Designing a nanobody against a YraN family protein

The surface this nanobody covers is made of one face of a helix, a loop that runs into a strand, and a stretch near the end of the chain. It mixes greasy side chains with polar groups and exposed backbone. It belongs to a YraN family protein from Moraxellaceae. Every structure and outcome here comes from computation, and no affinity has been measured.

Target sequence: MDTIRTPQQQLGDWAEQCATYHAQQQGFHLITQNYHCRGGELDLVLVKNQLLVFMEVKARSNQHYGLASEMLTASKQKKMMKAIQHFLQHYPEYANYDYRFDLFAIQFQYSTQNTINLLQQHRPIPYHYEWIEHAFLWQD

Starting nanobody, 113 residues: QVQLQESGGGLVQAGGSLRLSCAASGNISSLFLMGWYRQAPGKEREFVAAIFSTGGTMYADSVKGRFTISRDNAKNTVYLQMNSLKPEDTAVYYCASRSRGYWGQGTQVTVSS

Computed backbone of the complex, before any changes:
Amino acid sequence: MDTIRTPQQQLGDWAEQCATYHAQQQGFHLITQNYHCRGGELDLVLVKNQLLVFMEVKARSNQHYGLASEMLTASKQKKMMKAIQHFLQHYPEYANYDYRFDLFAIQFQYSTQNTINLLQQHRPIPYHYEWIEHAFLWQD
Amino acid sequence: QVQLQESGGGLVQAGGSLRLSCAASGNISSLFLMGWYRQAPGKEREFVAAIFSTGGTMYADSVKGRFTISRDNAKNTVYLQMNSLKPEDTAVYYCASRSRGYWGQGTQVTVSS
């Protein structure tokens, strides 16, 4: 465990906790976070009934206006596919589950620095979010 | 809309072989993960084999070494080659895309002793 986390890492941790909270409000349970394998990574792996959700979490400051779905590059999708395959091969108890890839896009109301200041002061962080189900569609 | 259509089931003697096909129709040319599942009377549906669009595969322990899953990307079709069939392989076999919850209607495989 690192003894010092950068402000960007702290904000990323907060964003993942935020996504987890909203998923839990919809009845999901967290299986793991920050799953890594050779050439791949997954932010959150969630489960509800017999549905696995592999969720990517992305956060942006107050001046980003692009569509949330544009935050997923082809290279990122390929890395996620590798990690999903690795996860399913190593946890065969989920072989009978349905699965889905989702994007949880967080838009902070304030600049990155002001948001970090609120985080460090343990104050509420205003944000909007967009939860895009099936954000990564299978190619072709 | 995606439709999955299984074919190739039938009656076969123990030790024999069958090849199942699953043709996908509609607006999909390849799915990230396609699989075969089976359900015998009075039992829960169980996983048999899966193939990823990357070419990776998974098999249930009960079929390893006997069954081979493969994929023809140009035809968007998944195959299950079943060799050394046993009476306990008797079941309705289903093709599925688990990312969207699409299931075929099933094809009966009956293995006689």

Residues are numbered sequentially along each chain, with no antibody numbering scheme. At the start, the binder's CDR2 lies against the target helix at Gln85, Leu88 and Gln89, while CDR1 touches target Met81, Ile84 and Tyr99. The framework meets target Ala95 and Asn96, and CDR3 reaches target residues 96 to 99 and Trp138. Each step mutates the working design, the best binder so far, and is compared with it.

Is predicted binding better after mutating Ser29 to Met and Arg98 to Tyr? Result: No, it is far worse, and the complex can no longer be modelled reliably. Binder Ser29, in CDR1, has no steady contact to lose. Binder Arg98, in CDR3, forms a salt bridge with target Asp98, hydrogen bonds to the backbone of Asn96 and packs along Tyr97 to Tyr99. Losing its charge is the likelier cause, though this pair cannot prove it.

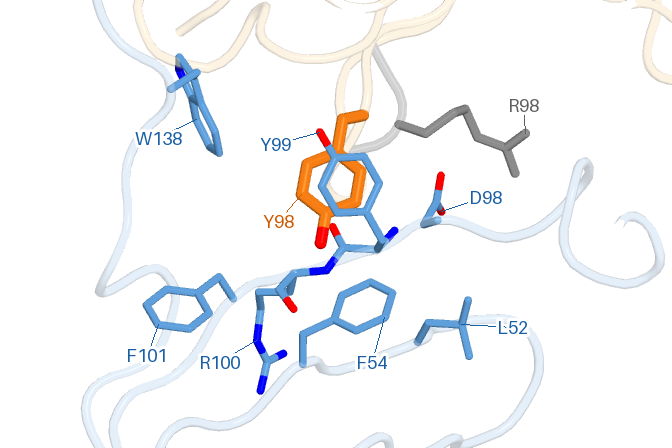
Arg98 to Tyr, laid onto the earlier pose near target Asp98, Tyr99 and Trp138, with the old side chain gray, the new one orange and target residues blue. Only one of the repeated predictions is pictured each time, with dashes for its possible hydrogen bonds; the discussion ignores those that don't recur across predictions.

Where does Ser29 to Arg belong: predicted stronger binder, weaker binder, or no change? Result: No change to speak of. The longer side chain just brushes target Trp138 and Asp140. Arginine could pair with that aspartate, but no salt bridge appears, and the working design keeps its serine.

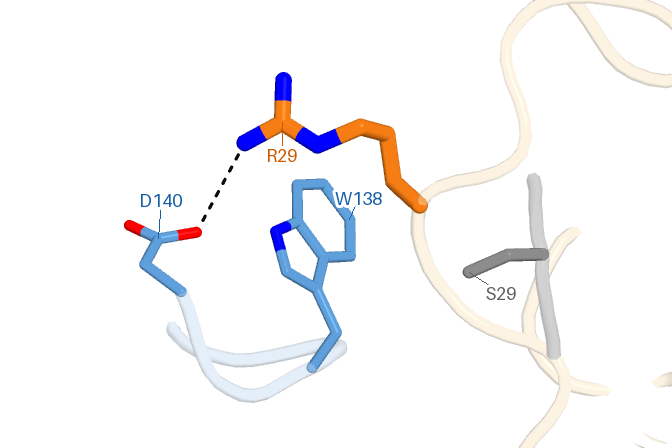
Ser29 to Arg near target Trp138 and Asp140, with the old binder laid onto the new pose.

Are Arg100 to Ile and Gly101 to Tyr, together, likely to strengthen binding? Result: No, they are probably neutral. In CDR3, binder Arg100 rests on target Trp138, whereas isoleucine only grazes Gln139. The new tyrosine packs against target Leu51, Asp98 and His134, which glycine did not, and binder Arg98 adds a hydrogen bond to target Asn96. Gains and losses may cancel, and neither mutation is kept.

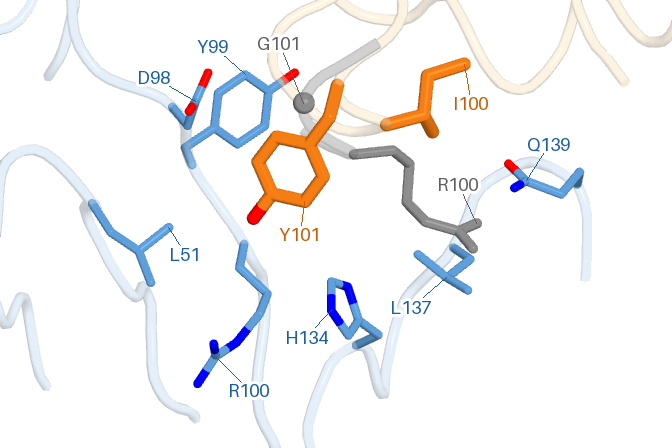
Arg100 to Ile and Gly101 to Tyr, with target residues including Leu51, Asp98, His134 and Gln139.

Should the pairing of Ser53 to Asp and Arg100 to Val be avoided? Result: Yes, predicted binding drops sharply. Binder Ser53, in CDR2, lightly touches target Met81. Aspartate loses that contact, and valine hardly reaches target Trp138. Binder Arg98 also gives up its bond to the target's Asn96 backbone and its packing on Asp98, and binder Ser99 leaves target Tyr99. A new hydrogen bond from binder Tyr37 to the target's Ala95 backbone seems too little to compensate. Either mutation could be responsible.

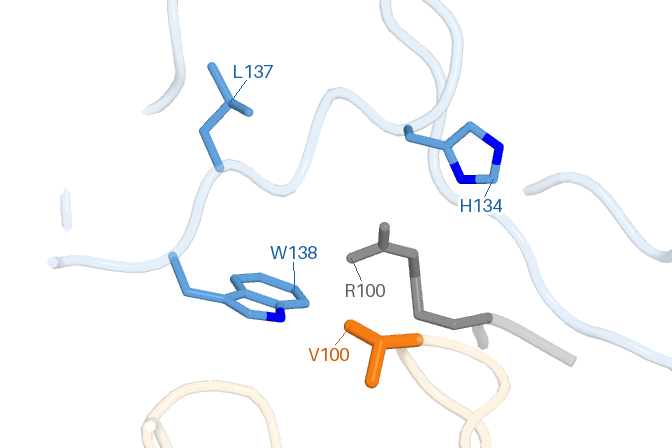
Arg100 to Val beside target His134, Leu137 and Trp138.

Does Arg98 to Pro do anything to predicted binding at all? Result: Yes, it weakens it greatly, leaving no dependable binding pose. Proline has neither the charge to pair with target Asp98 nor the reach to lie along the neighbouring residues. Its ring may also distort CDR3.

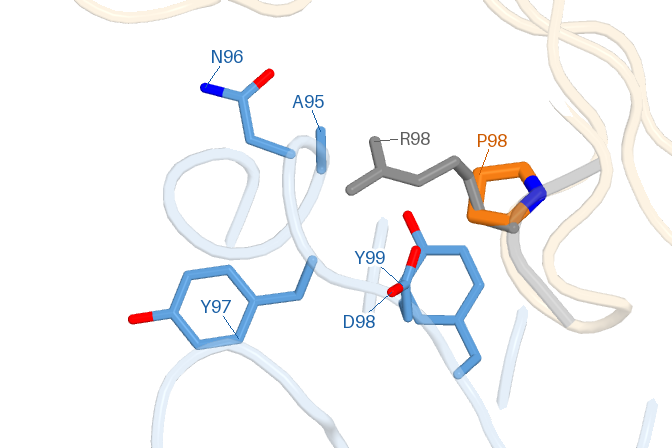
Arg98 to Pro facing target Ala95 through Tyr99.

Does Arg98 to Glu compromise predicted binding relative to the working design? Result: Yes, severely, and the binder's placement becomes uncertain. Glutamate is flexible and polar, but it would put a negative charge beside target Asp98. It also cannot donate arginine's hydrogen bond to the target backbone.

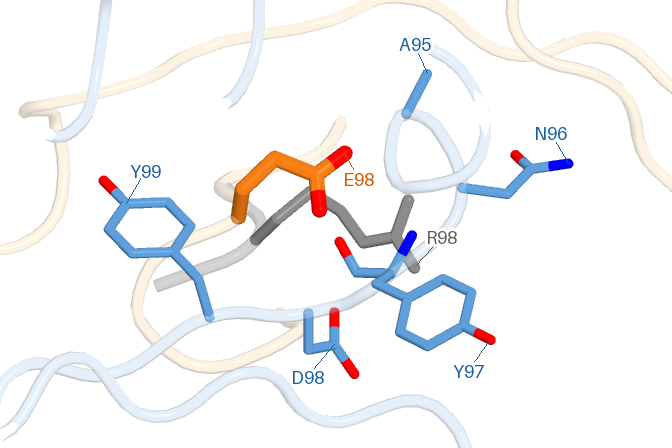
Arg98 to Glu, laid onto the earlier pose beside target Ala95 through Tyr99.

Is predicted binding better after Gly56 to Leu and Arg100 to Leu? Result: No, it is much worse, with no convincing complex. Binder Gly56, in CDR2, just touches target Gln85, and binder Arg100 lies on target Trp138. Isoleucine at 100 was tolerated alongside Tyr101, so suspicion leans toward position 56, where leucine could crowd the helix or strain the loop. The effects are not separated, however.

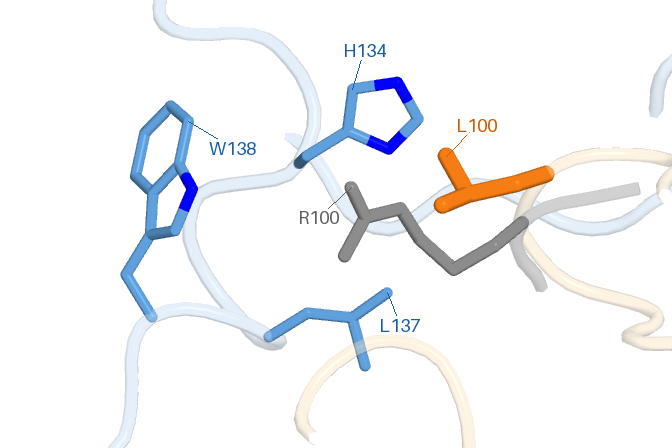
Arg100 to Leu near target His134, Leu137 and Trp138.

Is Ser29 to Asn a predicted stronger binder, a weaker one, or no change? Result: Essentially no change, so serine stays. Asparagine makes only glancing contact with target Trp138. As with arginine, the side chain seems too far toward the rim of the interface to matter much.

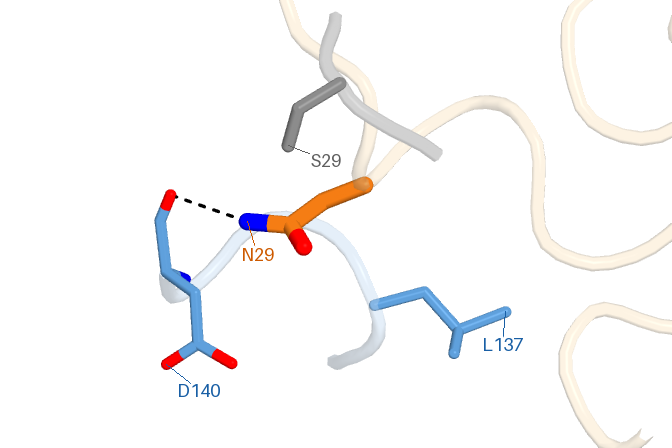
Ser29 to Asn near target Leu137 and Asp140, with the old binder laid onto the new pose.

Are Ser53 to Val and Thr54 to Ser likely to strengthen binding? Result: Yes, likely, and both enter the working design. The contacts at these CDR2 positions hardly change. Valine touches target Met81 as lightly as serine did, and Ser54 keeps threonine's hydrogen bond to target Gln85. In the framework, binder Tyr37 gains a hydrogen bond to the target's Ala95 backbone. The binder may sit a little differently, but neither mutation can take the credit alone.

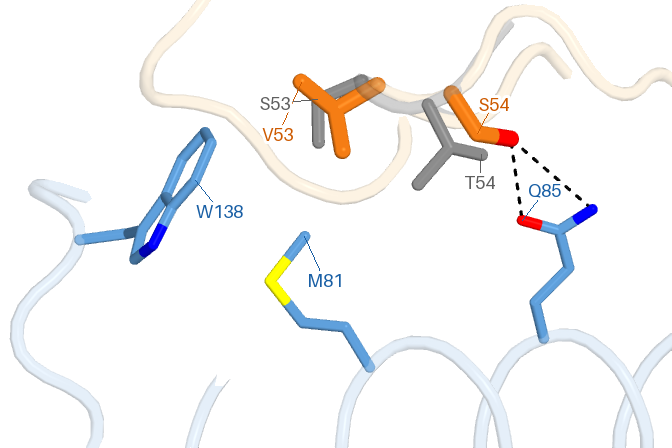
Ser53 to Val and Thr54 to Ser, with target Met81, Gln85 and Trp138.

Should Ser54 to Trp with Tyr102 to Trp be avoided? Result: Yes, predicted binding drops. Trp54 still hydrogen bonds to target Gln85 and now packs on it and Met81, while binder Arg98 gains a bond to target Asn96. But in CDR3, Trp102 loses tyrosine's contact with target Asp140. Binder Phe32 and Phe52 lose their packing on target Gln85 and Gln89 respectively, and binder Tyr37 loses its new bond. Added bulk may make local contacts at the expense of the overall fit.

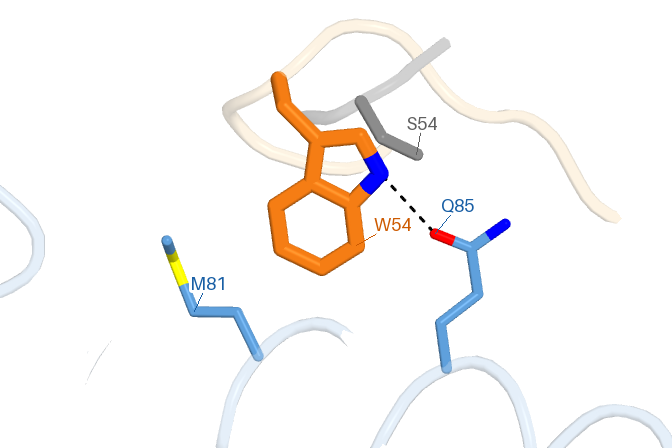
Ser54 to Trp against target Met81 and Gln85.

Does Thr57 to Arg do anything to predicted binding? Result: Yes, it weakens it drastically, and no trustworthy pose remains. In the working design, binder Thr57 only skims target Gln89, so its contacts do not explain a loss this large. Perhaps the short, branched side chain helps hold CDR2 in shape.

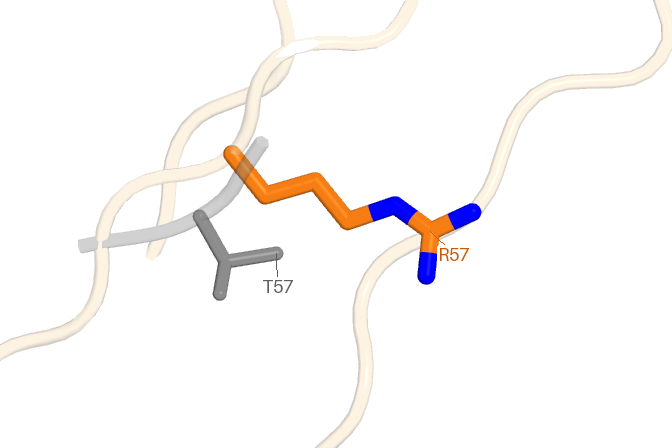
Thr57 to Arg, with no target residue close enough to be drawn.

Do Thr57 to Ser and Arg100 to Asn compromise predicted binding? Result: Yes, heavily, and the model cannot settle on a complex. Serine keeps threonine's hydroxyl but drops its methyl group. Binder Arg100 now rests against target Asp140, and asparagine is shorter and uncharged. The outcome fits a need for threonine at 57, but position 100 could equally be the cause.

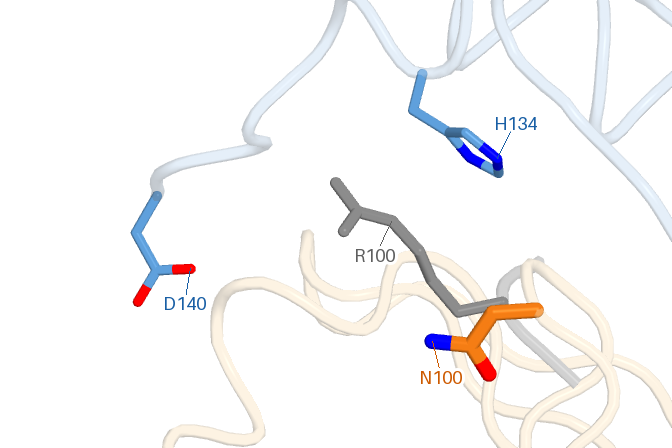
Arg100 to Asn near target His134 and Asp140.

Is predicted binding better after Ser30 to Trp and Ser54 to Leu? Result: Better, yes, and both are carried forward. In CDR1, Ser30 brushed target Trp138 and Asp140, and tryptophan similarly brushes Trp138 and Gln139. Leu54 trades the hydrogen bond to target Gln85 for packing on Met81 and Lys82, whose long carbon chains suit a hydrophobic partner. Target Gln85 bonds to the binder's Gly56 backbone instead, and binder Arg98 adds a bond to target Asn96.

The same Phe32, Phe52 and Tyr37 contacts disappear from the binder as with the double tryptophan variant, so those losses alone probably do not explain that earlier drop. Leucine's packing is a plausible source of the gain here, though it is not tested apart from Trp30.

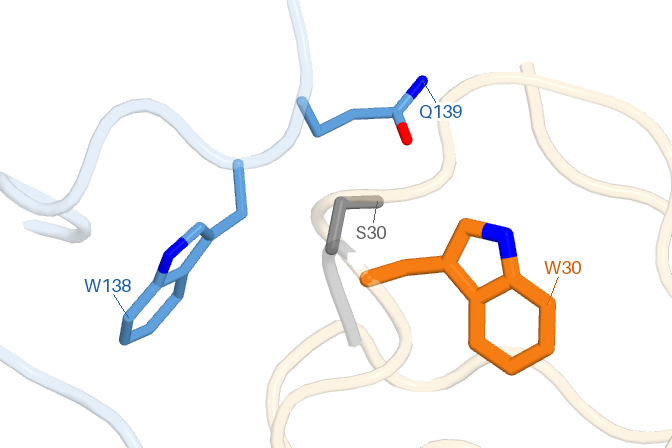
Ser30 to Trp near target Trp138 and Gln139, with the old binder laid onto the new pose.

Which bin does Met34 to Ile fall into: predicted stronger binder, weaker binder, or no change? Result: Stronger binder, and Ile34 joins the working design. Neither side chain has a steady contact with the target, so the interface offers no explanation. This CDR1 position usually points into a nanobody's core, where isoleucine might steady the loop.

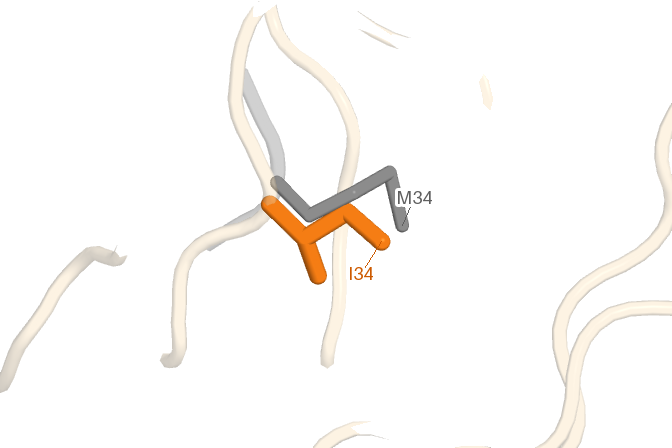
Met34 to Ile, with no target residue near enough to show.

Is Arg98 to Tyr, on its own, likely to strengthen binding? Result: No, it probably weakens it a great deal, and the pose becomes unreliable. Binder Arg98 now hydrogen bonds to target Asn96 and the backbones of Asn96 and Tyr97, pairs backbone to backbone with Tyr99, and keeps its salt bridge to Asp98. An uncharged ring is unlikely to reproduce that network. Tyrosine alone may therefore account for the outcome of the first step too.

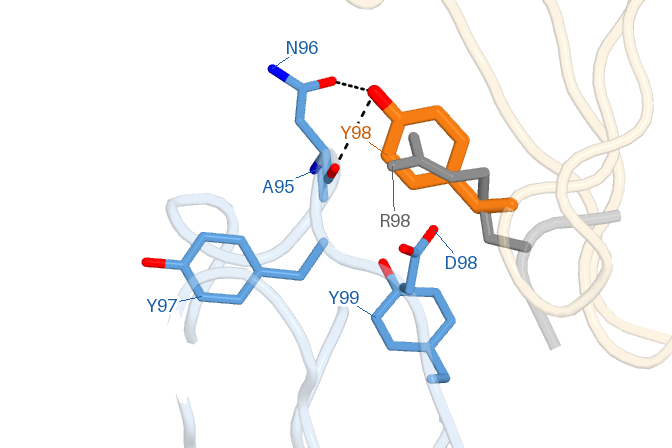
Arg98 to Tyr facing target Ala95 through Tyr99.

Should Leu54 to Ser with Arg98 to Gly be avoided? Result: Yes, predicted binding collapses, with no credible placement of the binder. Serine removes the side chain that packs on target Met81 and Lys82, and glycine removes the one that pairs with target Asp98. Since an earlier working design carried Ser54, glycine is the stronger suspect.

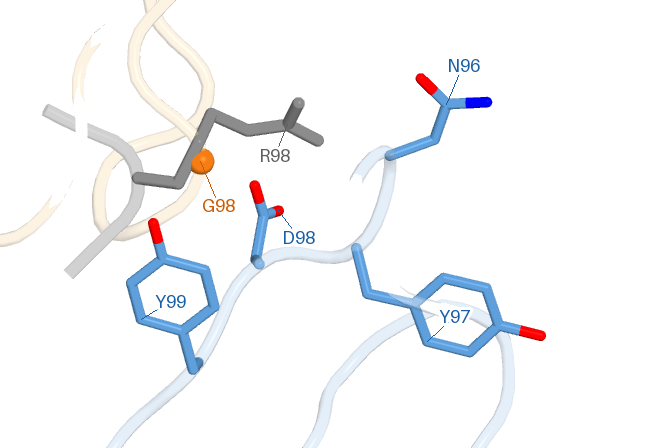
Arg98 to Gly beside target Asn96 through Tyr99.

Does Phe52 to Trp do anything to predicted binding? Result: Yes, it weakens it markedly, and the complex is no longer modelled with any certainty. Binder Phe52, in CDR2, lies against target Gln85 and Leu88. Tryptophan is also aromatic, but its double ring may be too large for this spot on the helix.

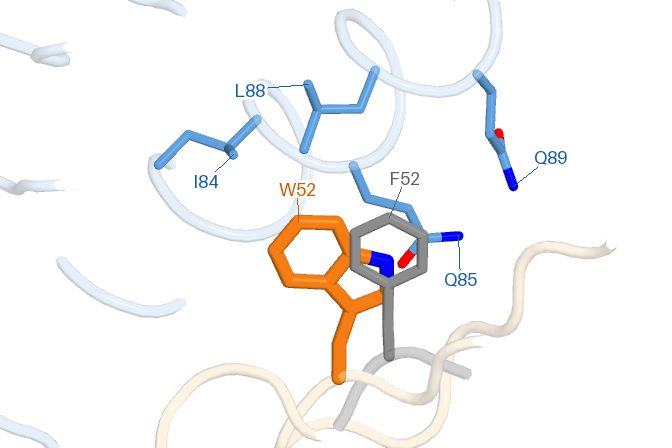
Phe52 to Trp by target Ile84, Gln85, Leu88 and Gln89.

Does Arg98 to Lys compromise predicted binding relative to the working design? Result: Yes, it does, though less than the other replacements here. Lysine keeps the salt bridge to target Asp98 and the bonds to the target backbone, but loses the extra hydrogen bond to Asn96 and the packing on Tyr97. Elsewhere, binder Leu33 comes off target Tyr99, binder Tyr37 comes off target Asn96, and binder Gly56 loses its bond to target Gln85. Positive charge seems to preserve the pose, while arginine's broad, flat tip appears to complete the fit.

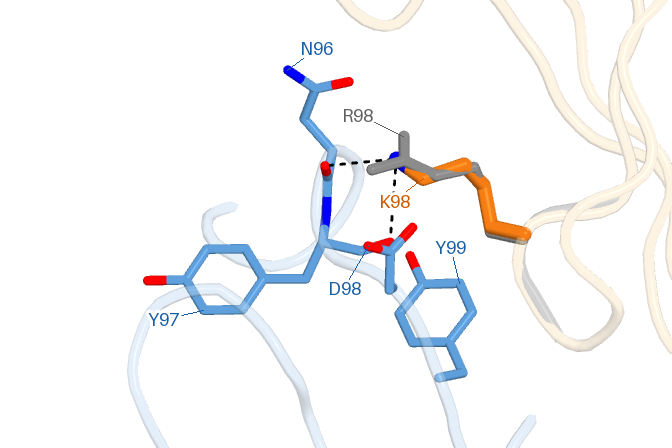
Arg98 to Lys beside target Asn96 through Tyr99.

The best design overall carries Ser30 to Trp, Met34 to Ile, Ser53 to Val and Thr54 to Leu. It is predicted to bind far better than the starting nanobody, and its interface is modelled with confidence.

Final sequence: QVQLQESGGGLVQAGGSLRLSCAASGNISWLFLIGWYRQAPGKEREFVAAIFVLGGTMYADSVKGRFTISRDNAKNTVYLQMNSLKPEDTAVYYCASRSRGYWGQGTQVTVSS

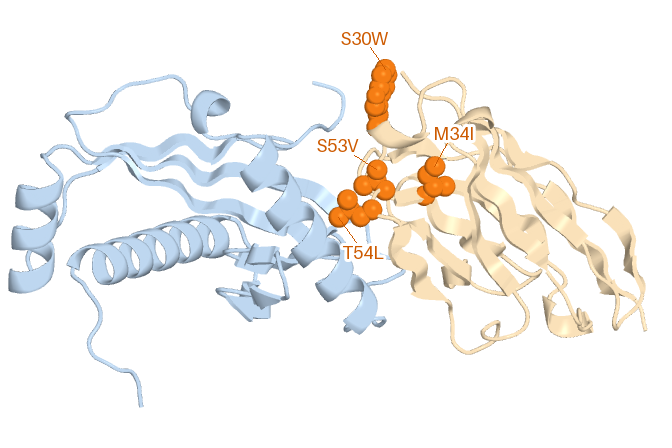
The whole final complex, with the target pale blue, the binder pale orange and the side chains that differ from the start as orange spheres.

For this target, the predictions most clearly favor arginine at binder position 98, pairing with target Asp98 and bonding to the backbone beside it. Along the target helix they favor hydrophobic side chains of the right size: binder Phe52 against Gln85 and Leu88, Met58 against Leu88 and Gln89, and Leu54 against Met81 and Lys82. Binder Phe32 covers target Met81, Ile84, Phe101 and Trp138, while the framework holds target Ala95 and Asn96, although those binder positions were never varied.

The predictions also favor Ile34 and keeping Gly56 and Thr57, whose backbones bond to target Gln85 and Gln89. Support for Gly56, Trp30, Val53 and Leu54 comes only from paired mutations. Binder position 29 tolerates polar substitutions without gain. They argue against any tested replacement of binder Arg98, especially one without a positive charge, and against tryptophan at 52 or arginine at 57. Replacing binder Arg100 also calls for caution, since no variant that did so came out ahead.